Engineer: The binder covers a mostly helical patch and adjoining loops on a DUF4942 domain-containing protein from Gammaproteobacteria.

The target sequence is MIIEQFINEKITQIRAYITAVINHSLHYTELDKFVENTMAEWTLLQVSDETPNNARERVFWHIMHELSLHSANELDYDLYLKSEISTCLEFFSGTGSYPIDCIGWRPIP

The starting design, a 66-residue minibinder, is QRFDLWAALAEAKERGLPGPAREFLRELRRELAAREARGEPVGPSSLSPETQRRIAEEFRRALYEN

A model of the two together, with the target as the first chain:
């Protein structure tokens, strides 16, 4: 399905971007750009169904909202943001549990 | 009609993402997660009209009255 393919590809990419920013091998503005570009691509799909397909998609929208609410440079010093991001990444890798406070609403035009 | 976390974020960002609006959206998200943990419906279409009116009013204050 086109939505599931989009989400899985963006999960793979966002994991790589976040890891690179945390390791200082990528400037945080590149992650900020990725988040903005991903939202623009999602808008072009014109999805009207507000219900996420599965837990992975819910966690994806949760992490996207967190990164949109903050700037990626806050990963260097905001313990709350770091903890939230880490929990999401562990879930994506299969080593962690579904985040307790996850609200994963789809953006709907 | 319904309160939408993403639409609220977009509006806040157009106004420079004021600190109170950012804090409100963070706390609201936690409140919604707590409701869901109690088994309450929390989707954008599922919130009661009273809850949606309260949230919209509080968001407007956080966004415009700082």

How do they meet?

Analyst: The binder's first helix lies against the target's Trp61, Met64, His65, Ser68 and Leu69. Its second helix reaches charged target residues such as Glu66 and Asp78, and the following loop meets the target's Trp105. All structures and outcomes here are predicted, not measured, so real binding may differ.

Engineer: Take threonine in place of the binder's Leu17, a loop residue resting on the target's Leu69. Which is predicted to bind more tightly, the mutant or the starting design?

Analyst: Neither; they look equivalent. Threonine still touches Leu69 and hydrogen-bonds to its backbone, perhaps offsetting the smaller nonpolar surface. The starting design remains the running best.

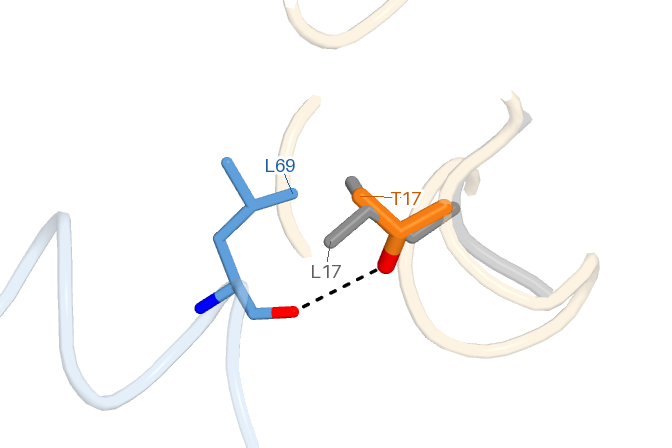
Threonine in place of Leu17 beside Leu69, with the old binder laid onto the new pose; old side chains are gray, new ones orange and target residues blue. Here and below, any dashes link polar atoms that lie close in one sampled model; the description keeps to bonds found in a majority of the models.

Engineer: With asparagine in place of Ala33, which touches the target's Asp101 from the second helix, is predicted binding less or more avid?

Analyst: Less avid, and the mutant has no reliable docked position. A larger polar group may not fit so near the target's loop.

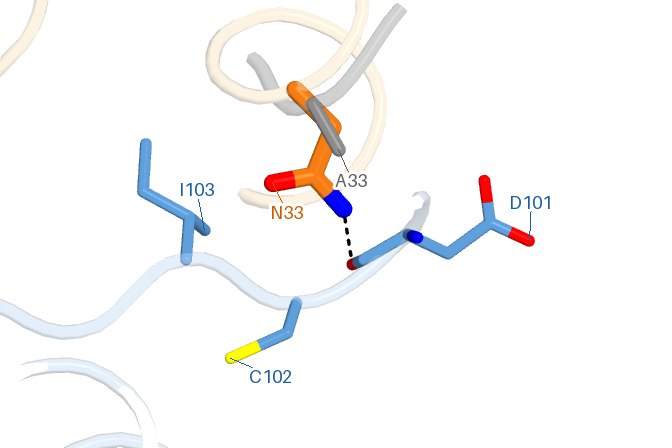
Asparagine in place of Ala33, near the target's Asp101, Cys102 and Ile103.

Engineer: Arg22, in the same helix, contacts the target's Leu69 and forms a salt bridge with Glu74. Can tyrosine in its place be regarded as beneficial?

Analyst: No, it is predicted to be detrimental, and the binder's placement becomes uncertain. Tyrosine cannot form a salt bridge, which may explain the loss.

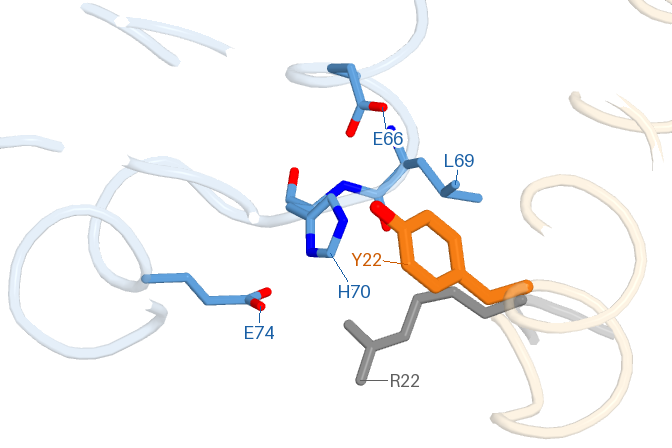
Tyrosine in place of Arg22, laid onto the earlier pose near the target's Leu69 and Glu74.

Engineer: Does glycine in place of Ser45, a loop residue hydrogen-bonded to the target's Glu50, favour or disfavour binding?

Analyst: It does neither in the prediction. Glycine only grazes Glu50, so that hydrogen bond seems dispensable, perhaps because water can replace it. The running best stays.

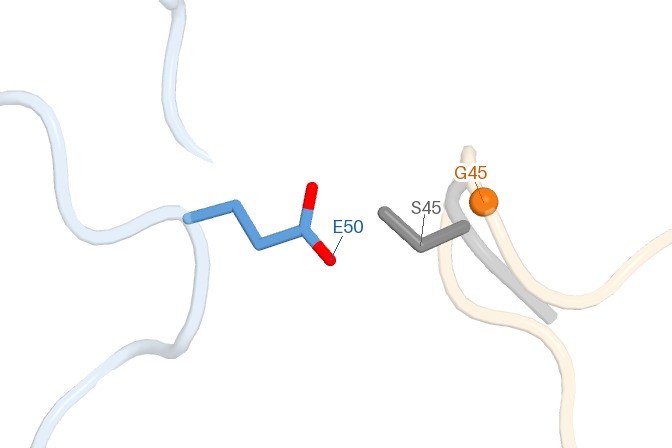
Glycine in place of Ser45, near the target's Glu50.

Engineer: Leu9, in the first helix, sits against the target's His65, Ser68 and Leu69. If phenylalanine there were the only difference, would binding remain the same?

Analyst: No, it is expected to decrease, and no convincing complex emerges. The rigid ring may be too bulky against the target's helix.

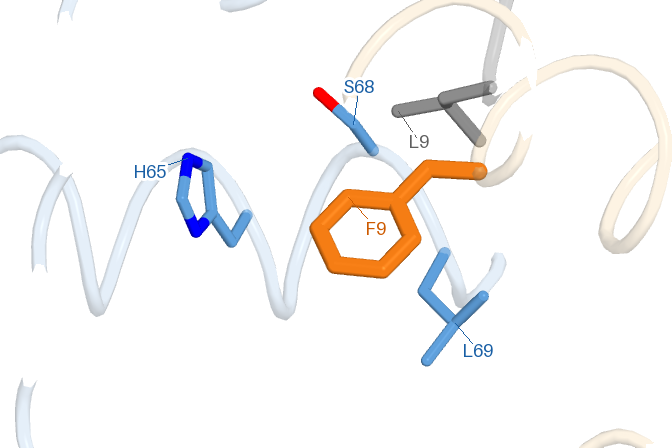
Phenylalanine in place of Leu9, near the target's His65, Ser68 and Leu69.

Engineer: Now phenylalanine in place of Trp6. That first-helix tryptophan nestles among the target's Met39, Trp61, Met64, His65, Trp105 and Pro107, hydrogen-bonding to the Trp105 backbone. Which binds more tightly, mutant or running best?

Analyst: The mutant, by a large predicted margin, so it becomes the running best. Phenylalanine gives up Trp105 and the hydrogen bond, keeps the other partners, and adds Ser68 and Arg106. The binder's Arg2 and Asp4 also reach the target's Ile108, while some second-helix contacts lapse. The smaller ring probably seats better in this largely nonpolar pocket, shifting the contacts around it.

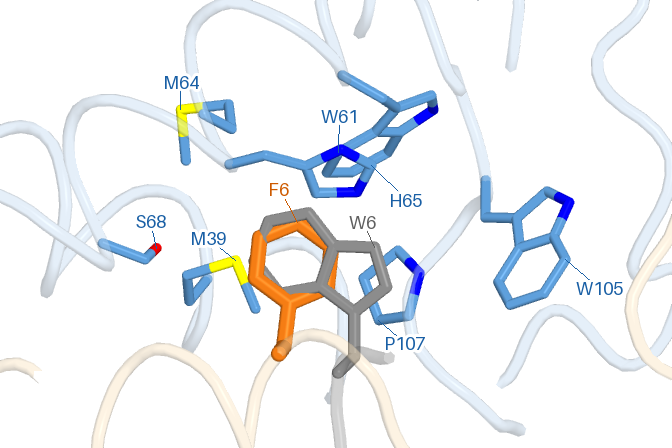
Phenylalanine in place of Trp6, among the target's Met39, Trp61, Met64, His65, Ser68, Trp105 and Pro107.

Engineer: With Phe6 carried forward, Leu9 still meets the target's His65, Ser68 and Leu69. Does serine in its place make binding less or more avid?

Analyst: Far less avid, as modelled. Serine retains Ser68 and Leu69 but misses His65, and the binder's Phe6 loses Ser68. A small polar side chain probably leaves this space underfilled.

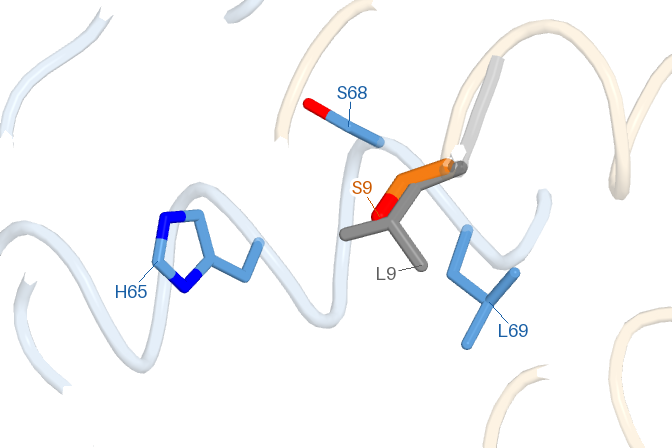
Serine in place of Leu9, beside the target's His65, Ser68 and Leu69.

Engineer: Lys13, in the first helix, now lies along the target's Leu69, His70 and Ser71. Is tyrosine in its place beneficial?

Analyst: No, it is predicted to be highly detrimental, with no trustworthy binding arrangement. A stiff ring may be unable to follow the surface as lysine's flexible chain does.

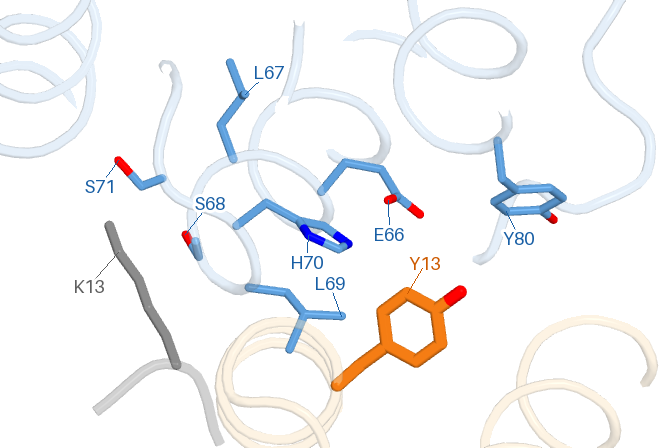
Tyrosine in place of Lys13, laid onto the earlier pose near the target's Leu69, His70 and Ser71.

Engineer: Comment on phenylalanine in place of Leu5, which contacts the target's His65, Ile103 and Trp105 from the first helix. Does it favour binding?

Analyst: It strongly disfavours predicted binding, and the docking is left unresolved. The space between those residues may be too tight for a ring.

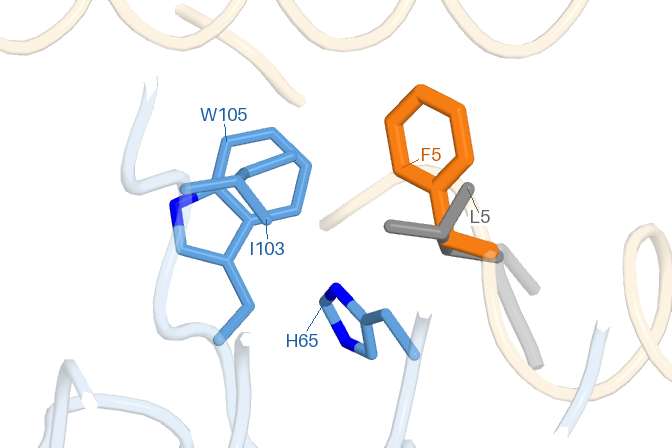
Phenylalanine in place of Leu5, near the target's His65, Ile103 and Trp105.

Engineer: Arg29, in the second helix, now leans on the target's Asp101 and Ile103, forming a salt bridge with the aspartate. With histidine in its place, would binding remain the same?

Analyst: No, computed binding would drop sharply. Histidine touches the target's His62 instead, and the binder's Leu28 loses the target's Ile103 and Trp105. Shorter and mostly uncharged, histidine probably cannot serve this acidic area.

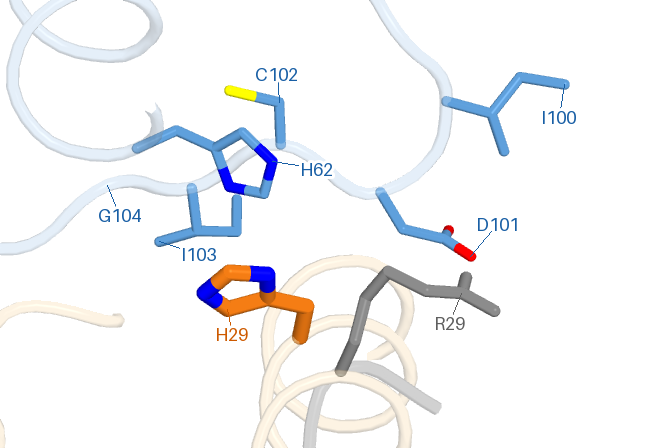
Histidine in place of Arg29, near the target's His62, Asp101 and Ile103.

Engineer: Consider isoleucine in place of Phe6, whose ring fills the pocket around the target's Met39, Trp61, Met64 and Pro107. Which binds more tightly?

Analyst: The running best, by far, in the prediction; the mutant finds no dependable placement. Being nonpolar is apparently not enough. Taken with tryptophan, this suggests the pocket suits a flat ring of moderate size.

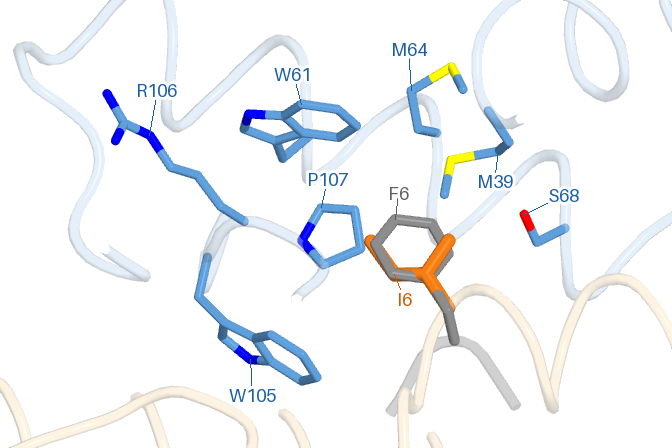
Isoleucine in place of Phe6, near the target's Met39, Trp61, Met64 and Pro107.

Engineer: With alanine in place of Lys13, the residue along the target's Leu69, His70 and Ser71, is binding less or more avid?

Analyst: It is expected to be much less avid, and the complex cannot be placed with confidence. Alanine presumably lacks the reach, so bulk alone would not explain this position's sensitivity.

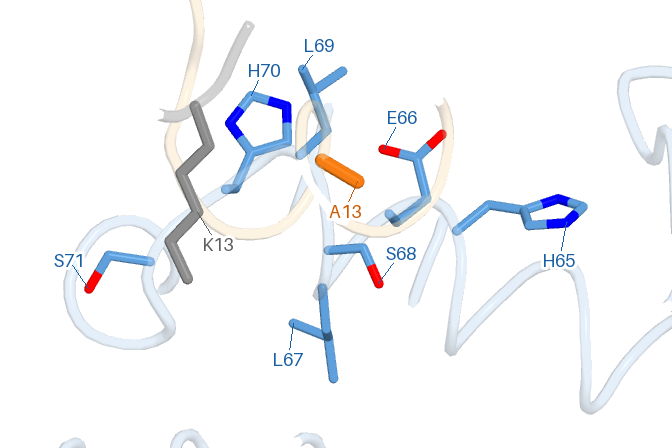
Alanine in place of Lys13, laid onto the earlier pose near the target's Leu69, His70 and Ser71.

Engineer: Is valine in place of Leu9, against the target's His65, Ser68 and Leu69, beneficial?

Analyst: No, the modelled effect is strongly detrimental. Like serine, valine keeps Ser68 and Leu69 but loses His65, and the binder's Phe6 again loses Ser68. New polar contacts elsewhere do not compensate. Leucine appears to supply the needed length without phenylalanine's bulk.

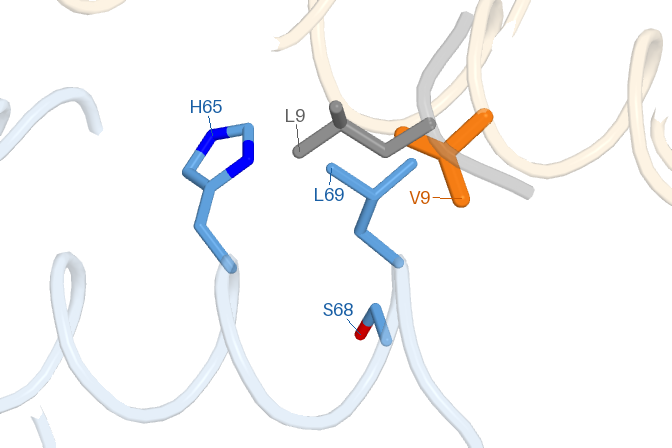
Valine in place of Leu9, beside the target's His65, Ser68 and Leu69.

Engineer: And arginine in place of Lys13, which lines the target's Leu69, His70 and Ser71: does it favour or disfavour binding?

Analyst: It heavily disfavours binding in the prediction. Arginine hydrogen-bonds to the backbone of the target's Ser68 but abandons lysine's contacts, and the binder's Pro18 loses the target's His70. The charge is unchanged, so lysine's slender, flexible shape probably matters.

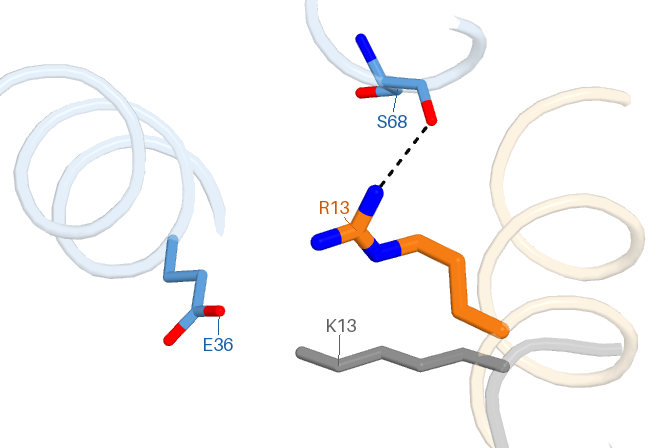
Arginine in place of Lys13, with the old binder laid onto the new pose and the target's Glu36 and Ser68 drawn.

Engineer: Pro44, in the loop after the second helix, rests on the target's Trp105. With serine in its place, would binding remain the same?

Analyst: No, it is predicted to decrease. Serine still touches Trp105, so the local contacts don't explain it. Proline may stiffen the loop or offer the tryptophan a better nonpolar face.

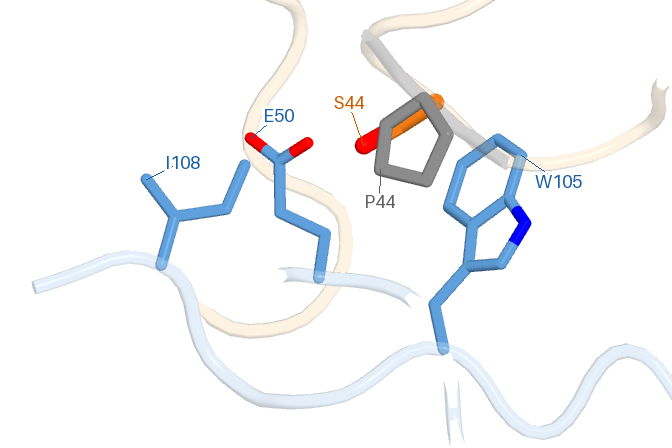
Serine in place of Pro44, near the target's Glu50, Trp105 and Ile108.

Engineer: Next is valine in place of Ala12, a first-helix residue that just brushes the target's Leu69. Which binds more tightly?

Analyst: The running best is predicted to bind far more tightly, and the mutant's position is in doubt. Valine branches close to the backbone, so it may crowd this spot or destabilise the helix.

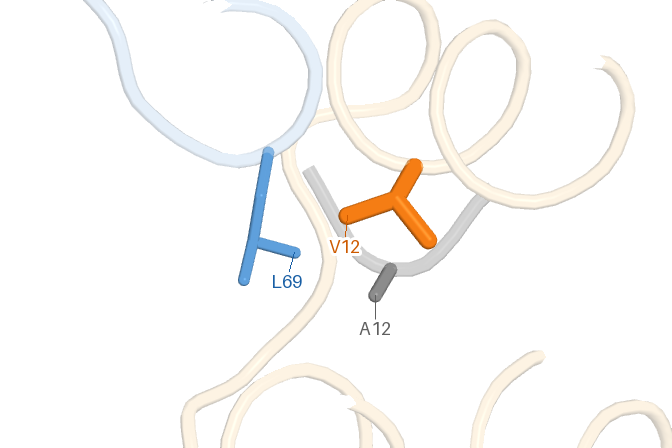
Valine in place of Ala12, near the target's Leu69.

Engineer: Pro18, at the start of the second helix, touches the target's Leu69 and His70. With isoleucine in its place, is binding less or more avid?

Analyst: More avid, as computed, and this mutant becomes the running best. Isoleucine keeps the same partners, perhaps covering them more fully. Farther along, the binder's Arg29 gains a hydrogen bond to the backbone of the target's His62, and the binder's Ala33 meets the target's Asp101. The binder's Arg22 and Leu28 lose contacts, so a slight resettling of the helix may also contribute.

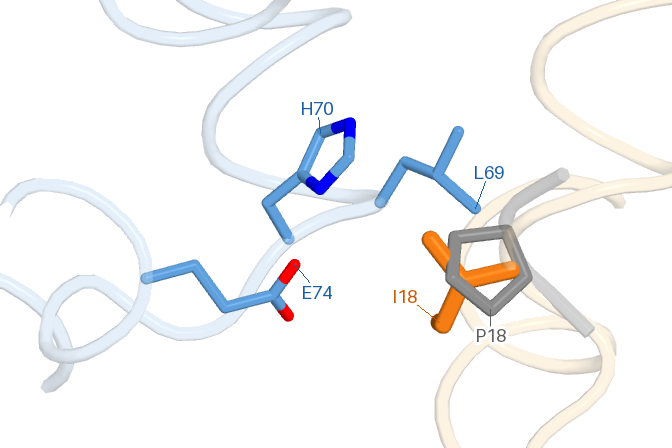
Isoleucine in place of Pro18, beside the target's Leu69, His70 and Glu74.

Engineer: With Phe6 and Ile18 carried forward, the loop residue Ser45 has no lasting contact with the target. Is histidine in its place beneficial?

Analyst: No, it is predicted to be very detrimental, although histidine hydrogen-bonds to the target's Thr51. The binder's Arg26 loses the target's Tyr80, and Arg29 trades its bond to the target's His62 backbone for one to the side chain. Since glycine was tolerated earlier, added bulk may be nudging the binder out of position.

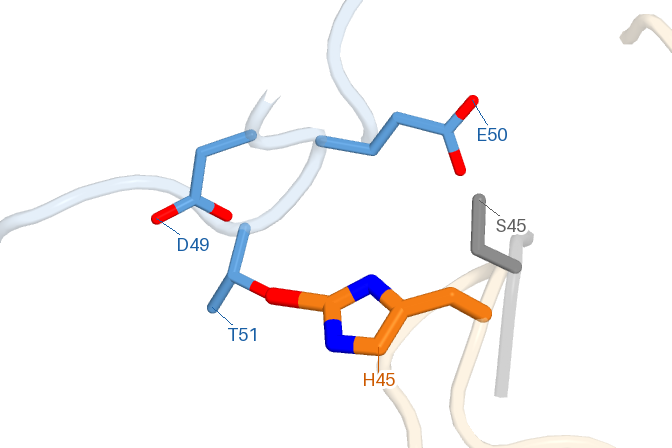
Histidine in place of Ser45, near the target's Asp49, Glu50 and Thr51.

Engineer: Does isoleucine in place of Leu5, now against the target's His65 and Trp105, favour or disfavour binding?

Analyst: It greatly disfavours modelled binding. Isoleucine keeps both partners, but contacts shift elsewhere: the binder's Ile18, Arg26 and Arg29 lose the target's His70, Tyr80 and His62 backbone, respectively, despite gains nearby. As phenylalanine also fares badly, leucine's particular shape probably helps set how the binder sits.

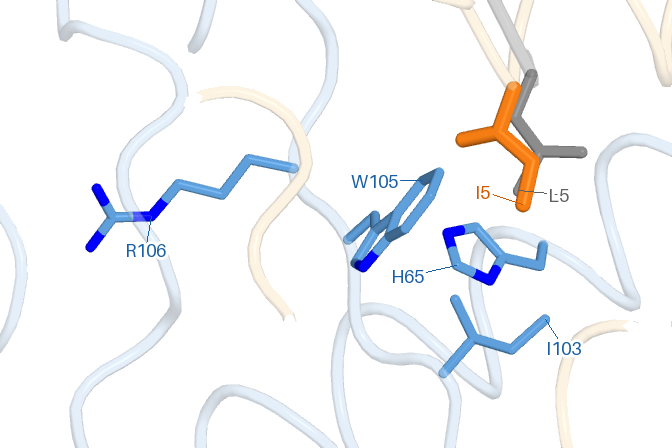
Isoleucine in place of Leu5, near the target's His65, Ile103, Trp105 and Arg106.

Engineer: Which design is best overall?

Analyst: The one with phenylalanine in place of Trp6 and isoleucine in place of Pro18. It is predicted to bind far better than the start, with a confidently modelled interface.

Its sequence is QRFDLFAALAEAKERGLIGPAREFLRELRRELAAREARGEPVGPSSLSPETQRRIAEEFRRALYEN

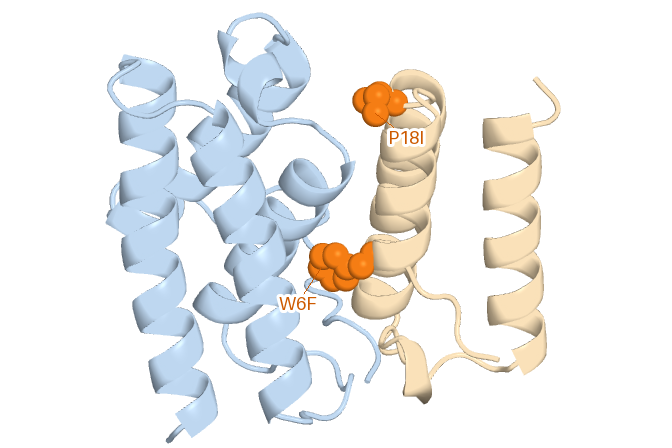
The whole final complex, with the target pale blue, the binder pale orange and the side chains that differ from the start as orange spheres.

Engineer: What does this target want from a binder?

Analyst: The predictions favour a closely fitted first helix. Binder position 6 does best with phenylalanine in the pocket formed by the target's Met39, Trp61, Met64, His65 and Pro107. Positions 5 and 9 favour leucine flanking the target's His65, position 12 alanine, and position 13 lysine along the target's Leu69, His70 and Ser71.

In the second helix, they favour isoleucine at 18, a small alanine at 33, and arginines at 22 and 29, which end up paired with the target's Asp78 and Glu66. In the loop, they favour proline at 44 against the target's Trp105, and a small residue at 45. The binder's Leu32, Val42 and Leu47 also meet that tryptophan, though no mutation tests them.

The predictions argue against rings at 5, 9 and 13, shorter side chains at 9 and 13, and losing either arginine. Even conservative swaps, such as isoleucine for leucine or arginine for lysine, can be costly, and a new hydrogen bond seems a poor trade for a snug fit.